# Nanobody substitutions against a Rhodococcus MerR regulator

Target, a DNA-binding transcriptional MerR regulator from Rhodococcus: MTRTSGISEPPGLYAISATAELSGFTIGTLRLYEQYGLITPTRTKGGARRYSDADLTRLGRITELIADGINLVGIRRVLELEESTAALRRDNRRLSEDNTQLRTERKASSS

Starting nanobody, numbered sequentially along the chain: QVQLVETGGGLVQAGGSLRLSCATSGFPIKHFAVGWYRQAPGKERELVASITRDGSTKYADSVKGRFTISRDNAKNTISLEMNSLKPDDTAVYYCNIFYPEGHTISNWGQGTQVTVSS

In silico complex, binder last:
């Protein structure tokens, strides 16, 4: 009963060594990206870093940008713009839906 | 543990077709660009095809128009459809996350052998 699967990680959380292996970045580079605010891993009670799905998504995007020849400062700017654009698109979609609902309610109450 | 399992290789005559598949476990590939690589005897491993997270594809000139890479993030699989196969396509084929040029990739599966006879 006691066979250790030993290296299993919970879905959506990864240790720093697994993340480095998956992403192709060194552990030192992952720490640098954390310092620059490009990724924001959480910590276990013992202090070990854990990388989320959001961190993996950002790392995946970083590898694509490096392949395009963009340096770290540029990568930060692109990621910030992409996040801002996504947030604005979500807000726009929500406001458009609210506006449609309000117009439907006005029609129903004033006719 | 992270695992990569390539399947679908075999012996095929020139002009034939094969479809390779790669199953991954232990990490969600949906976050990364992925690729197929190949290594012929006595040669370095080379990138054959890649596909980004949003579906943009790139191909080595030697396979362009004949090979098609695809991904199914829900199943954690990557596929390579190979048509009009040539003897020069003979190699062991591997899948992995796409890494920028200059990175060292150490986490490889066993690969799947593709042999194209004349």
């Amino acid at each position: 009963m006691t066979r250790t699967s030993g290296i299993s990680e919970p879905p959506g959380l990864y240790a720093i060594s697994a993340t480095a292996e998956l992403s192709g970045f060194t552990i030192g580079t992952l720490r640098l990206y954390e310092q620059y605010g490009l990724i924001t891993p959480t910590r276990t009670k013992g202090g070990a870093r854990r990388y989320s799905d959001a961190d993996l998504t950002r790392l995946g995007r970083i590898t694509e940008l490096i392949a395009d020849g963009i340096n770290l400062v540029g990568i930060r700017r692109v990621l910030e713009l992409e996040e801002s654009t996504a947030a604005l698109r979500r807000d726009n979609r929500r406001l458009s839906e609210d506006n449609t609902q309000l117009r439907t309610e006005r029609k129903a109450s004033s006719s | 543990q992270v695992q990569l399992v390539e399947t679908g290789g075999g012996l095929v005559q020139a002009g034939g077709s094969l479809r390779l598949s790669c199953a991954t476990s232990g990490f969600p590939i949906k976050h990364f660009a992925v690729g197929w690589y190949r290594q012929a005897p006595g040669k370095e491993r080379e990138l054959v095809a890649s596909i980004t997270r949003d579906g943009s594809t790139k191909y080595a000139d030697s396979v362009k128009g004949r090979f098609t890479i695809s991904r199914d993030n829900a199943k954690n699989t990557i596929s390579l459809e190979m048509n009009s196969l040539k003897p020069d396509d003979t190699a062991v084929y591997y899948c992995n996350i796409f890494y920028p040029e200059g990175h060292t990739i150490s986490n490889w599966g066993q690969g799947t052998q593709v042999t194209v006879s004349s």

All structures and binding changes were computed, and none was confirmed by measurement.

## Contacts across the three CDRs

A33L+T52L was evaluated for binding, and the prediction was strongly unfavorable. CDR1's A33 had grazed target E64 and CDR2's T52 had rested against it, whereas the mutant could not be placed reliably. Two leucines may have crowded that carboxylate. The starting nanobody remained the working design.

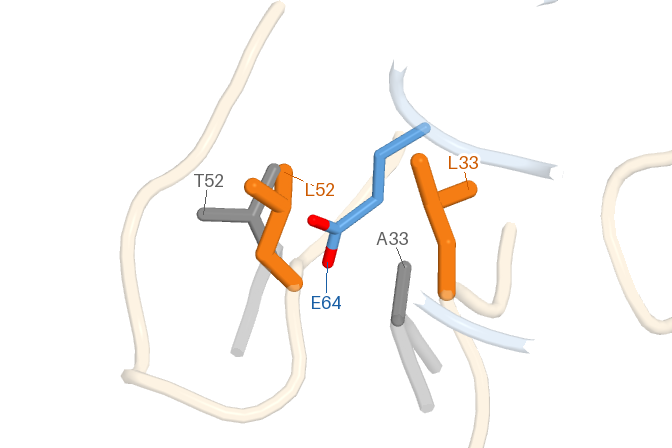
A33L+T52L beside target E64, with old side chains gray, new ones orange and target residues blue. The close-ups each come from a single predicted structure, whose polar contacts are dashed; the description keeps to bonds found in a majority of the models.

Of the working design and F98N+N107P, the working design was predicted to bind far better. In CDR3, F98 had touched target A67, and N107 target E21. No dependable pose emerged, perhaps because asparagine gave up hydrophobic packing or proline strained the backbone. Neither was kept.

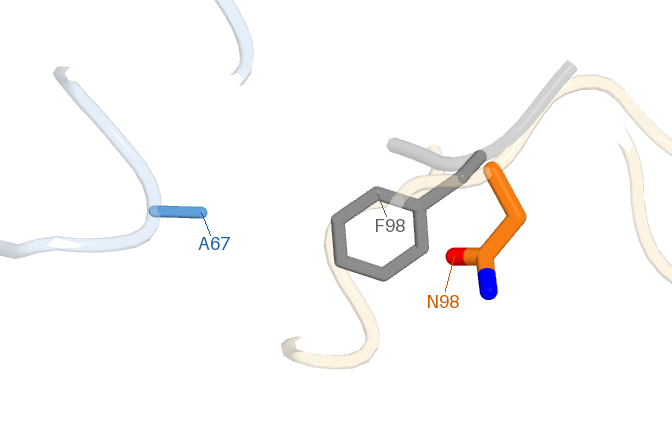
F98N beside target A67.

Once P28G+F32L was introduced, predicted binding became much weaker, and the pair was dropped. In CDR1, P28 had lain against target Y14 and L56, and F32 against target S23, L56 and G60. The mutant's placement was uncertain. Glycine may have loosened the loop, or leucine covered the helical surface less fully than a ring.

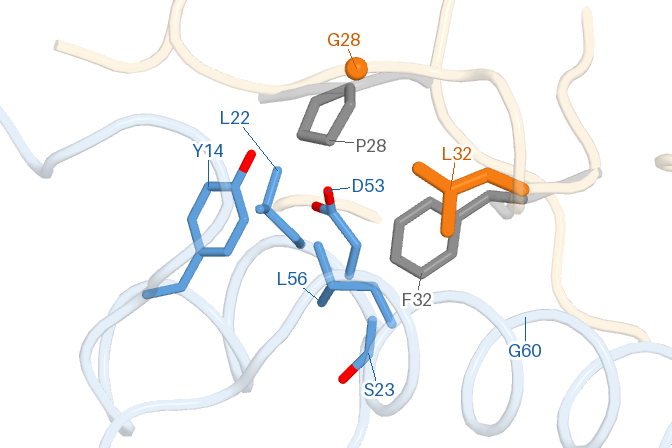
P28G+F32L overlaid on the earlier pose, with target Y14, L22, S23, D53, L56 and G60.

In the model, H31W+R53E appeared to leave the nanobody far worse at binding, and it was discarded. H31 in CDR1 had touched target D53 and L56 and hydrogen-bonded to target T57. R53 in CDR2 had formed a salt bridge and a backbone hydrogen bond with target E64. No reliable pose was found. Reversing the charge plausibly repelled E64, despite the positive target R61 nearby, though tryptophan's bulk could also have mattered.

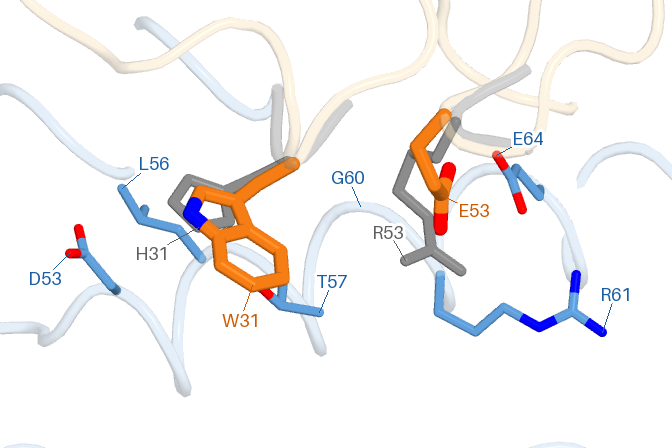
H31W+R53E overlaid on the earlier pose, with target D53, L56, T57, R61 and E64.

Under P28S+I97V, predicted affinity fell sharply, so the working design stood. P28 had met target Y14 and L56, while I97 in CDR3 had reached target L22. Both substitutions trimmed nonpolar surface, a possible reason the mutant lacked a convincing pose.

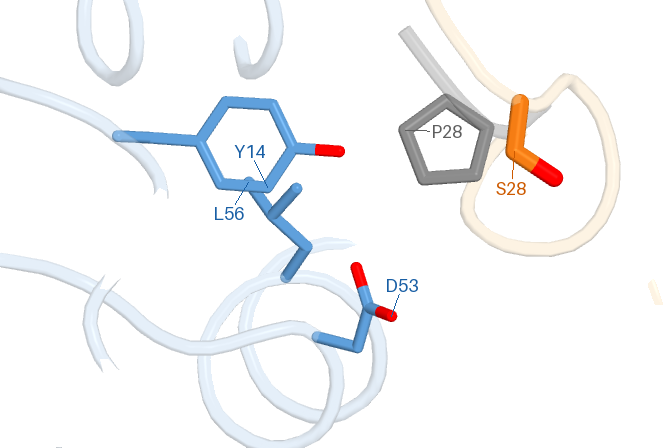
P28S beside target Y14, D53 and L56.

With A33D+Y99L, binding was expected to be much poorer, and neither substitution was retained. Y99 in CDR3 had hydrogen-bonded to the backbone of target L22 and covered target S23 and G24. The new contacts were unresolved, but leucine lacks a hydrogen-bonding side chain, and aspartate would have put negative charge near target E64.

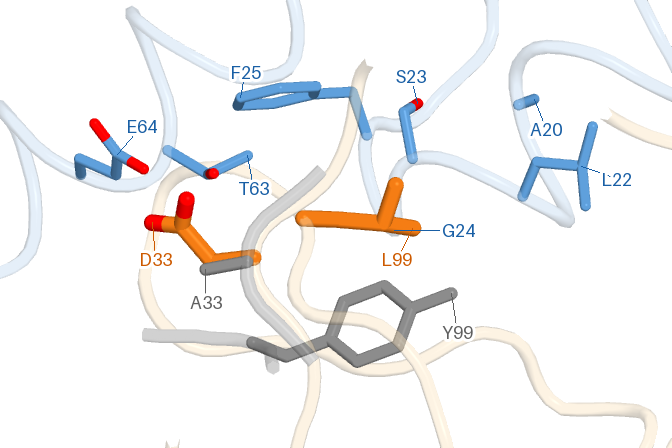
A33D+Y99L overlaid on the earlier pose, with target L22, S23, G24 and E64.

## CDR1 and the surface around target L56

F27Y+F32R was assessed, and the computed verdict was unfavorable. F27 in CDR1 had leaned on target L22, and F32 on target S23, L56 and G60. The mutant had no trustworthy pose and was set aside. An added hydroxyl and a charge may have suited these uncharged surfaces poorly.

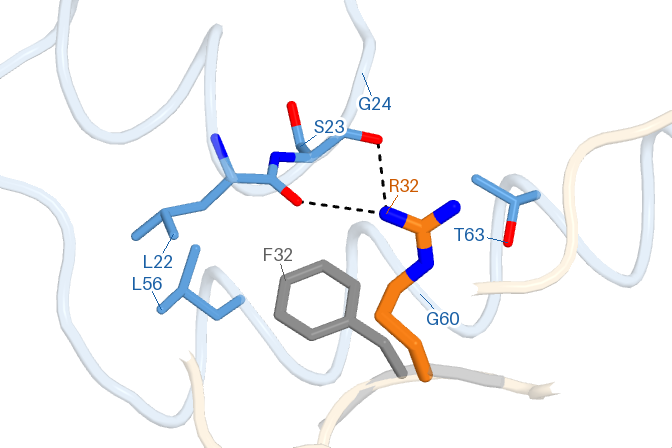
F32R beside target L22, S23, L56 and G60.

Between the working design and F32A+Y99S, the prediction heavily favored keeping the working design. Both aromatic rings had touched target S23 and its surroundings. Their small replacements probably left gaps, although the complex could not be modelled with confidence.

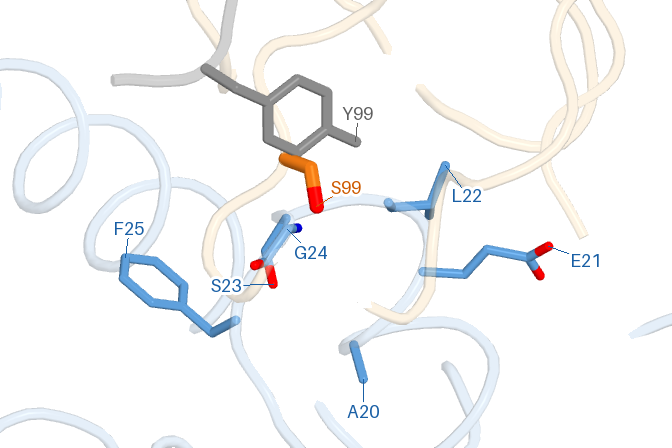
Y99S overlaid on the earlier pose, with target L22, S23, G24 and F25.

With H31W+F32T in place, the nanobody became a much weaker predicted binder, and the pair was rejected. Its pose was uncertain. Tryptophan may have disrupted histidine's hydrogen bond to target T57, while threonine offered less surface to target L56 and G60.

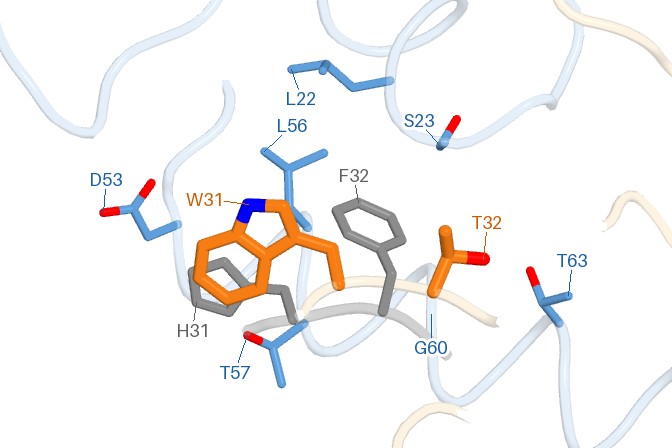
H31W+F32T beside target S23, D53, L56, T57 and G60.

As modelled, H31K+F32K left binding far worse and was not carried forward. Lysine at 31 might have paired with target D53, but no credible pose supported that. Replacing both rings on target L56 with flexible, charged chains probably cost packing.

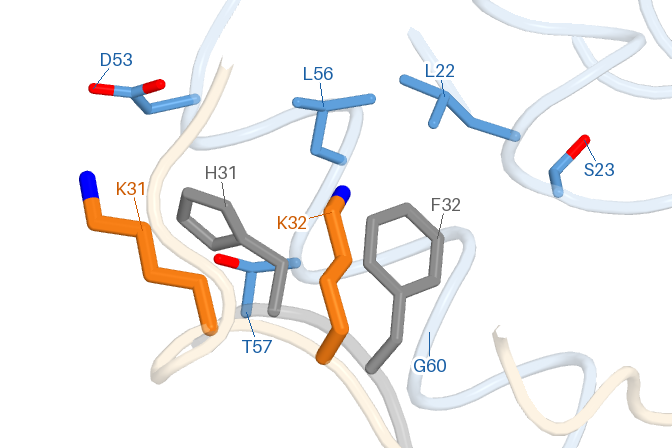
H31K+F32K overlaid on the earlier pose, with target S23, D53, L56, T57 and G60.

## CDR3 and the surface around target G24 and A67

Under P100A+N107D, computed affinity moved downward, leaving the working design unchanged. P100 in CDR3 had sat against target T63, I66 and A67, and N107 against target E21. The mutant's contacts could not be established. Alanine may have relaxed the loop, or aspartate repelled target E21.

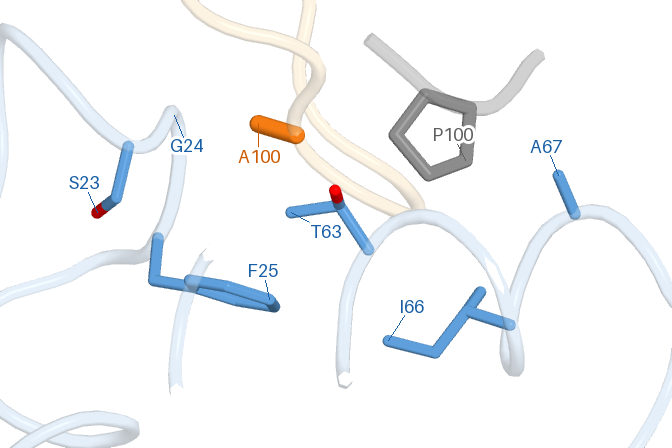
P100A overlaid on the earlier pose, with target F25, T63, I66 and A67.

With G26H+P100F, binding was predicted to be poorer. G26 in CDR1 had brushed target Y14, but histidine found no lasting partner. F100 kept target I66 and A67 and exchanged target T63 for F25. Binder R53 also gained contact with target G60, and binder H103 a hydrogen bond to the backbone of target G24. These contacts did not explain the decline, and the pair was dropped.

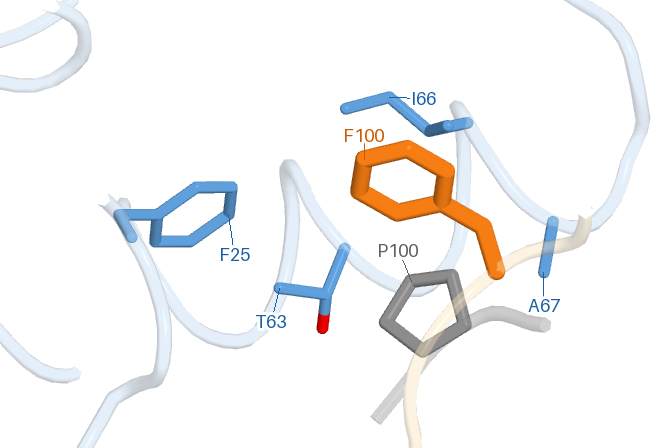
P100F beside target F25, T63, I66 and A67.

A33H+F98L was evaluated, and the predicted effect was strongly unfavorable. The mutant could not be positioned reliably and was discarded. Histidine may have been too large beside target E64, or leucine a poor replacement for the ring on target A67.

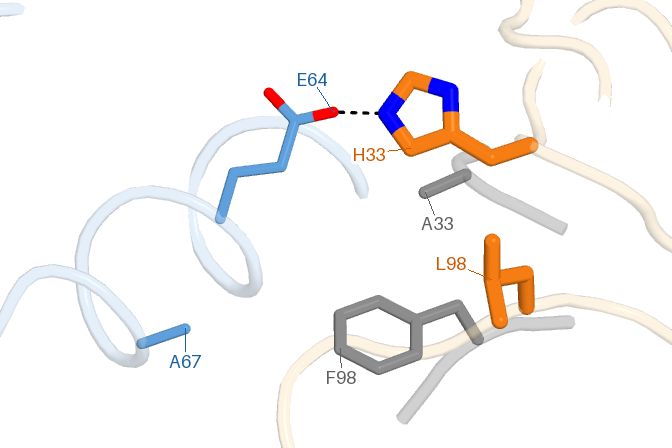
A33H+F98L beside target E64 and A67.

Of the working design and Y99K+T104R, the better predicted binder was the mutant, which became the working design. K99 kept contact with target G24 but lost tyrosine's contact with target S23 and its hydrogen bond to target L22. R104 just reached target G24, where T104 had had no stable partner. Binder F32 gained contact with target L22, while binder V2 and N107 lost target L22 and E21, respectively. The contacts gave no clear explanation, though positive charge may have suited the vicinity of target E21.

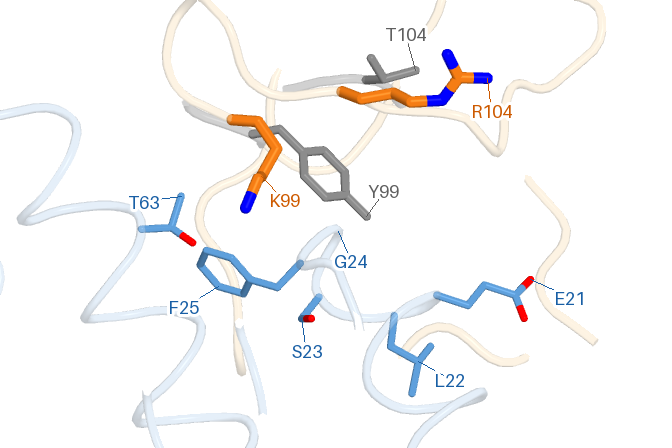
Y99K+T104R beside target E21, L22, S23, G24 and F25.

Once P100N+H103Q was added, predicted binding became tighter, and both substitutions were kept. N100 preserved proline's packing against target I66 and A67 and hydrogen-bonded to the backbone of target T63. H103 had only skimmed target I66, whereas Q103 lay against target G24, F25 and T63 and hydrogen-bonded to T63 and the backbone of target S23. Binder R104 gained a backbone-to-backbone hydrogen bond with target G24, while binder F32 lost target L22. The two amides plausibly helped tie CDR3 to both the target's loop and its adjacent helix.

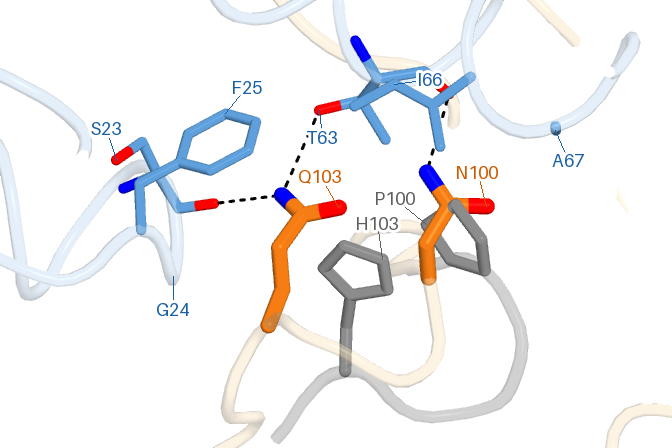
P100N+H103Q beside target S23, G24, F25, T63, I66 and A67.

## The CDR1 edge and CDR2

In the model, P28S+T52K appeared to improve binding, and it joined the working design. P28, which by then rested on target L22, gave way to a serine with no persistent contact. K52 retained threonine's contact with target E64 and added a salt bridge to target D68, which may have outweighed its closeness to the positive target R61. Binder H31 gained a hydrogen bond to the backbone of target D53, and binder R53 and I97 gained packing against target E64 and L22, respectively. Packing was lost between H31 and target T57, and between F32 and target S23. P28S had also appeared in a much poorer mutant, so its own effect remained unknown.

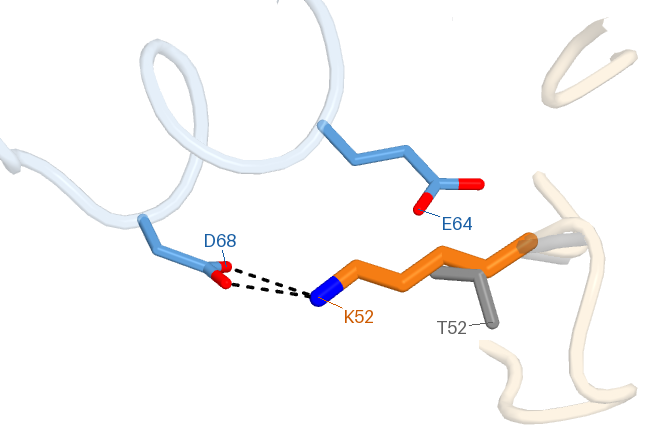
T52K beside target E64 and D68.

## The whole interface

The best design carried P28S+T52K+Y99K+P100N+H103Q+T104R. It had a confidently modelled interface and was predicted to bind far better than the starting nanobody.

Final sequence: QVQLVETGGGLVQAGGSLRLSCATSGFSIKHFAVGWYRQAPGKERELVASIKRDGSTKYADSVKGRFTISRDNAKNTISLEMNSLKPDDTAVYYCNIFKNEGQRISNWGQGTQVTVSS

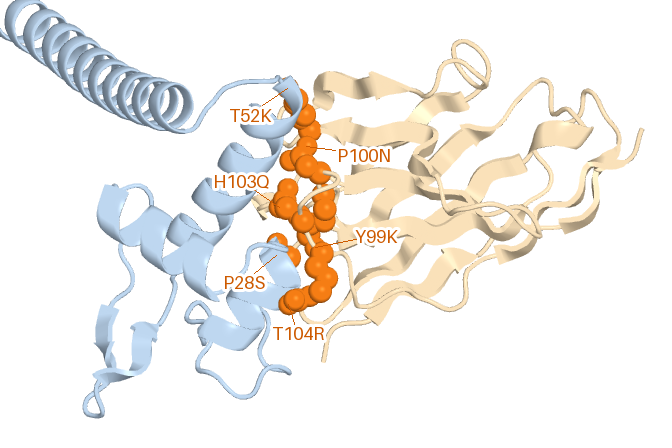
The final complex, with the target pale blue, the binder pale orange and side chains that differ from the start as orange spheres.

The predictions favored a binder with nonpolar side chains at 27 and 97 against target L22, histidine at 31 beside target D53 and T57, and phenylalanines at 32, over target L56 and G60, and at 98, over target T63 and A67. In CDR3, they favored amides at 100 and 103 that hydrogen-bonded around target S23 and T63, together with basic residues at 99 and 104 beside target G24. In the final model, K99 also hydrogen-bonded to the backbone of target L22. In CDR2, positive side chains at 52 and 53 suited the acidic patch of target E64 and D68.

Because substitutions always came in pairs, these preferences for individual positions were inferences. With that caveat, the predictions argued against replacing binder H31, F32 or F98, enlarging binder A33, or placing acidic side chains near target E21 or E64.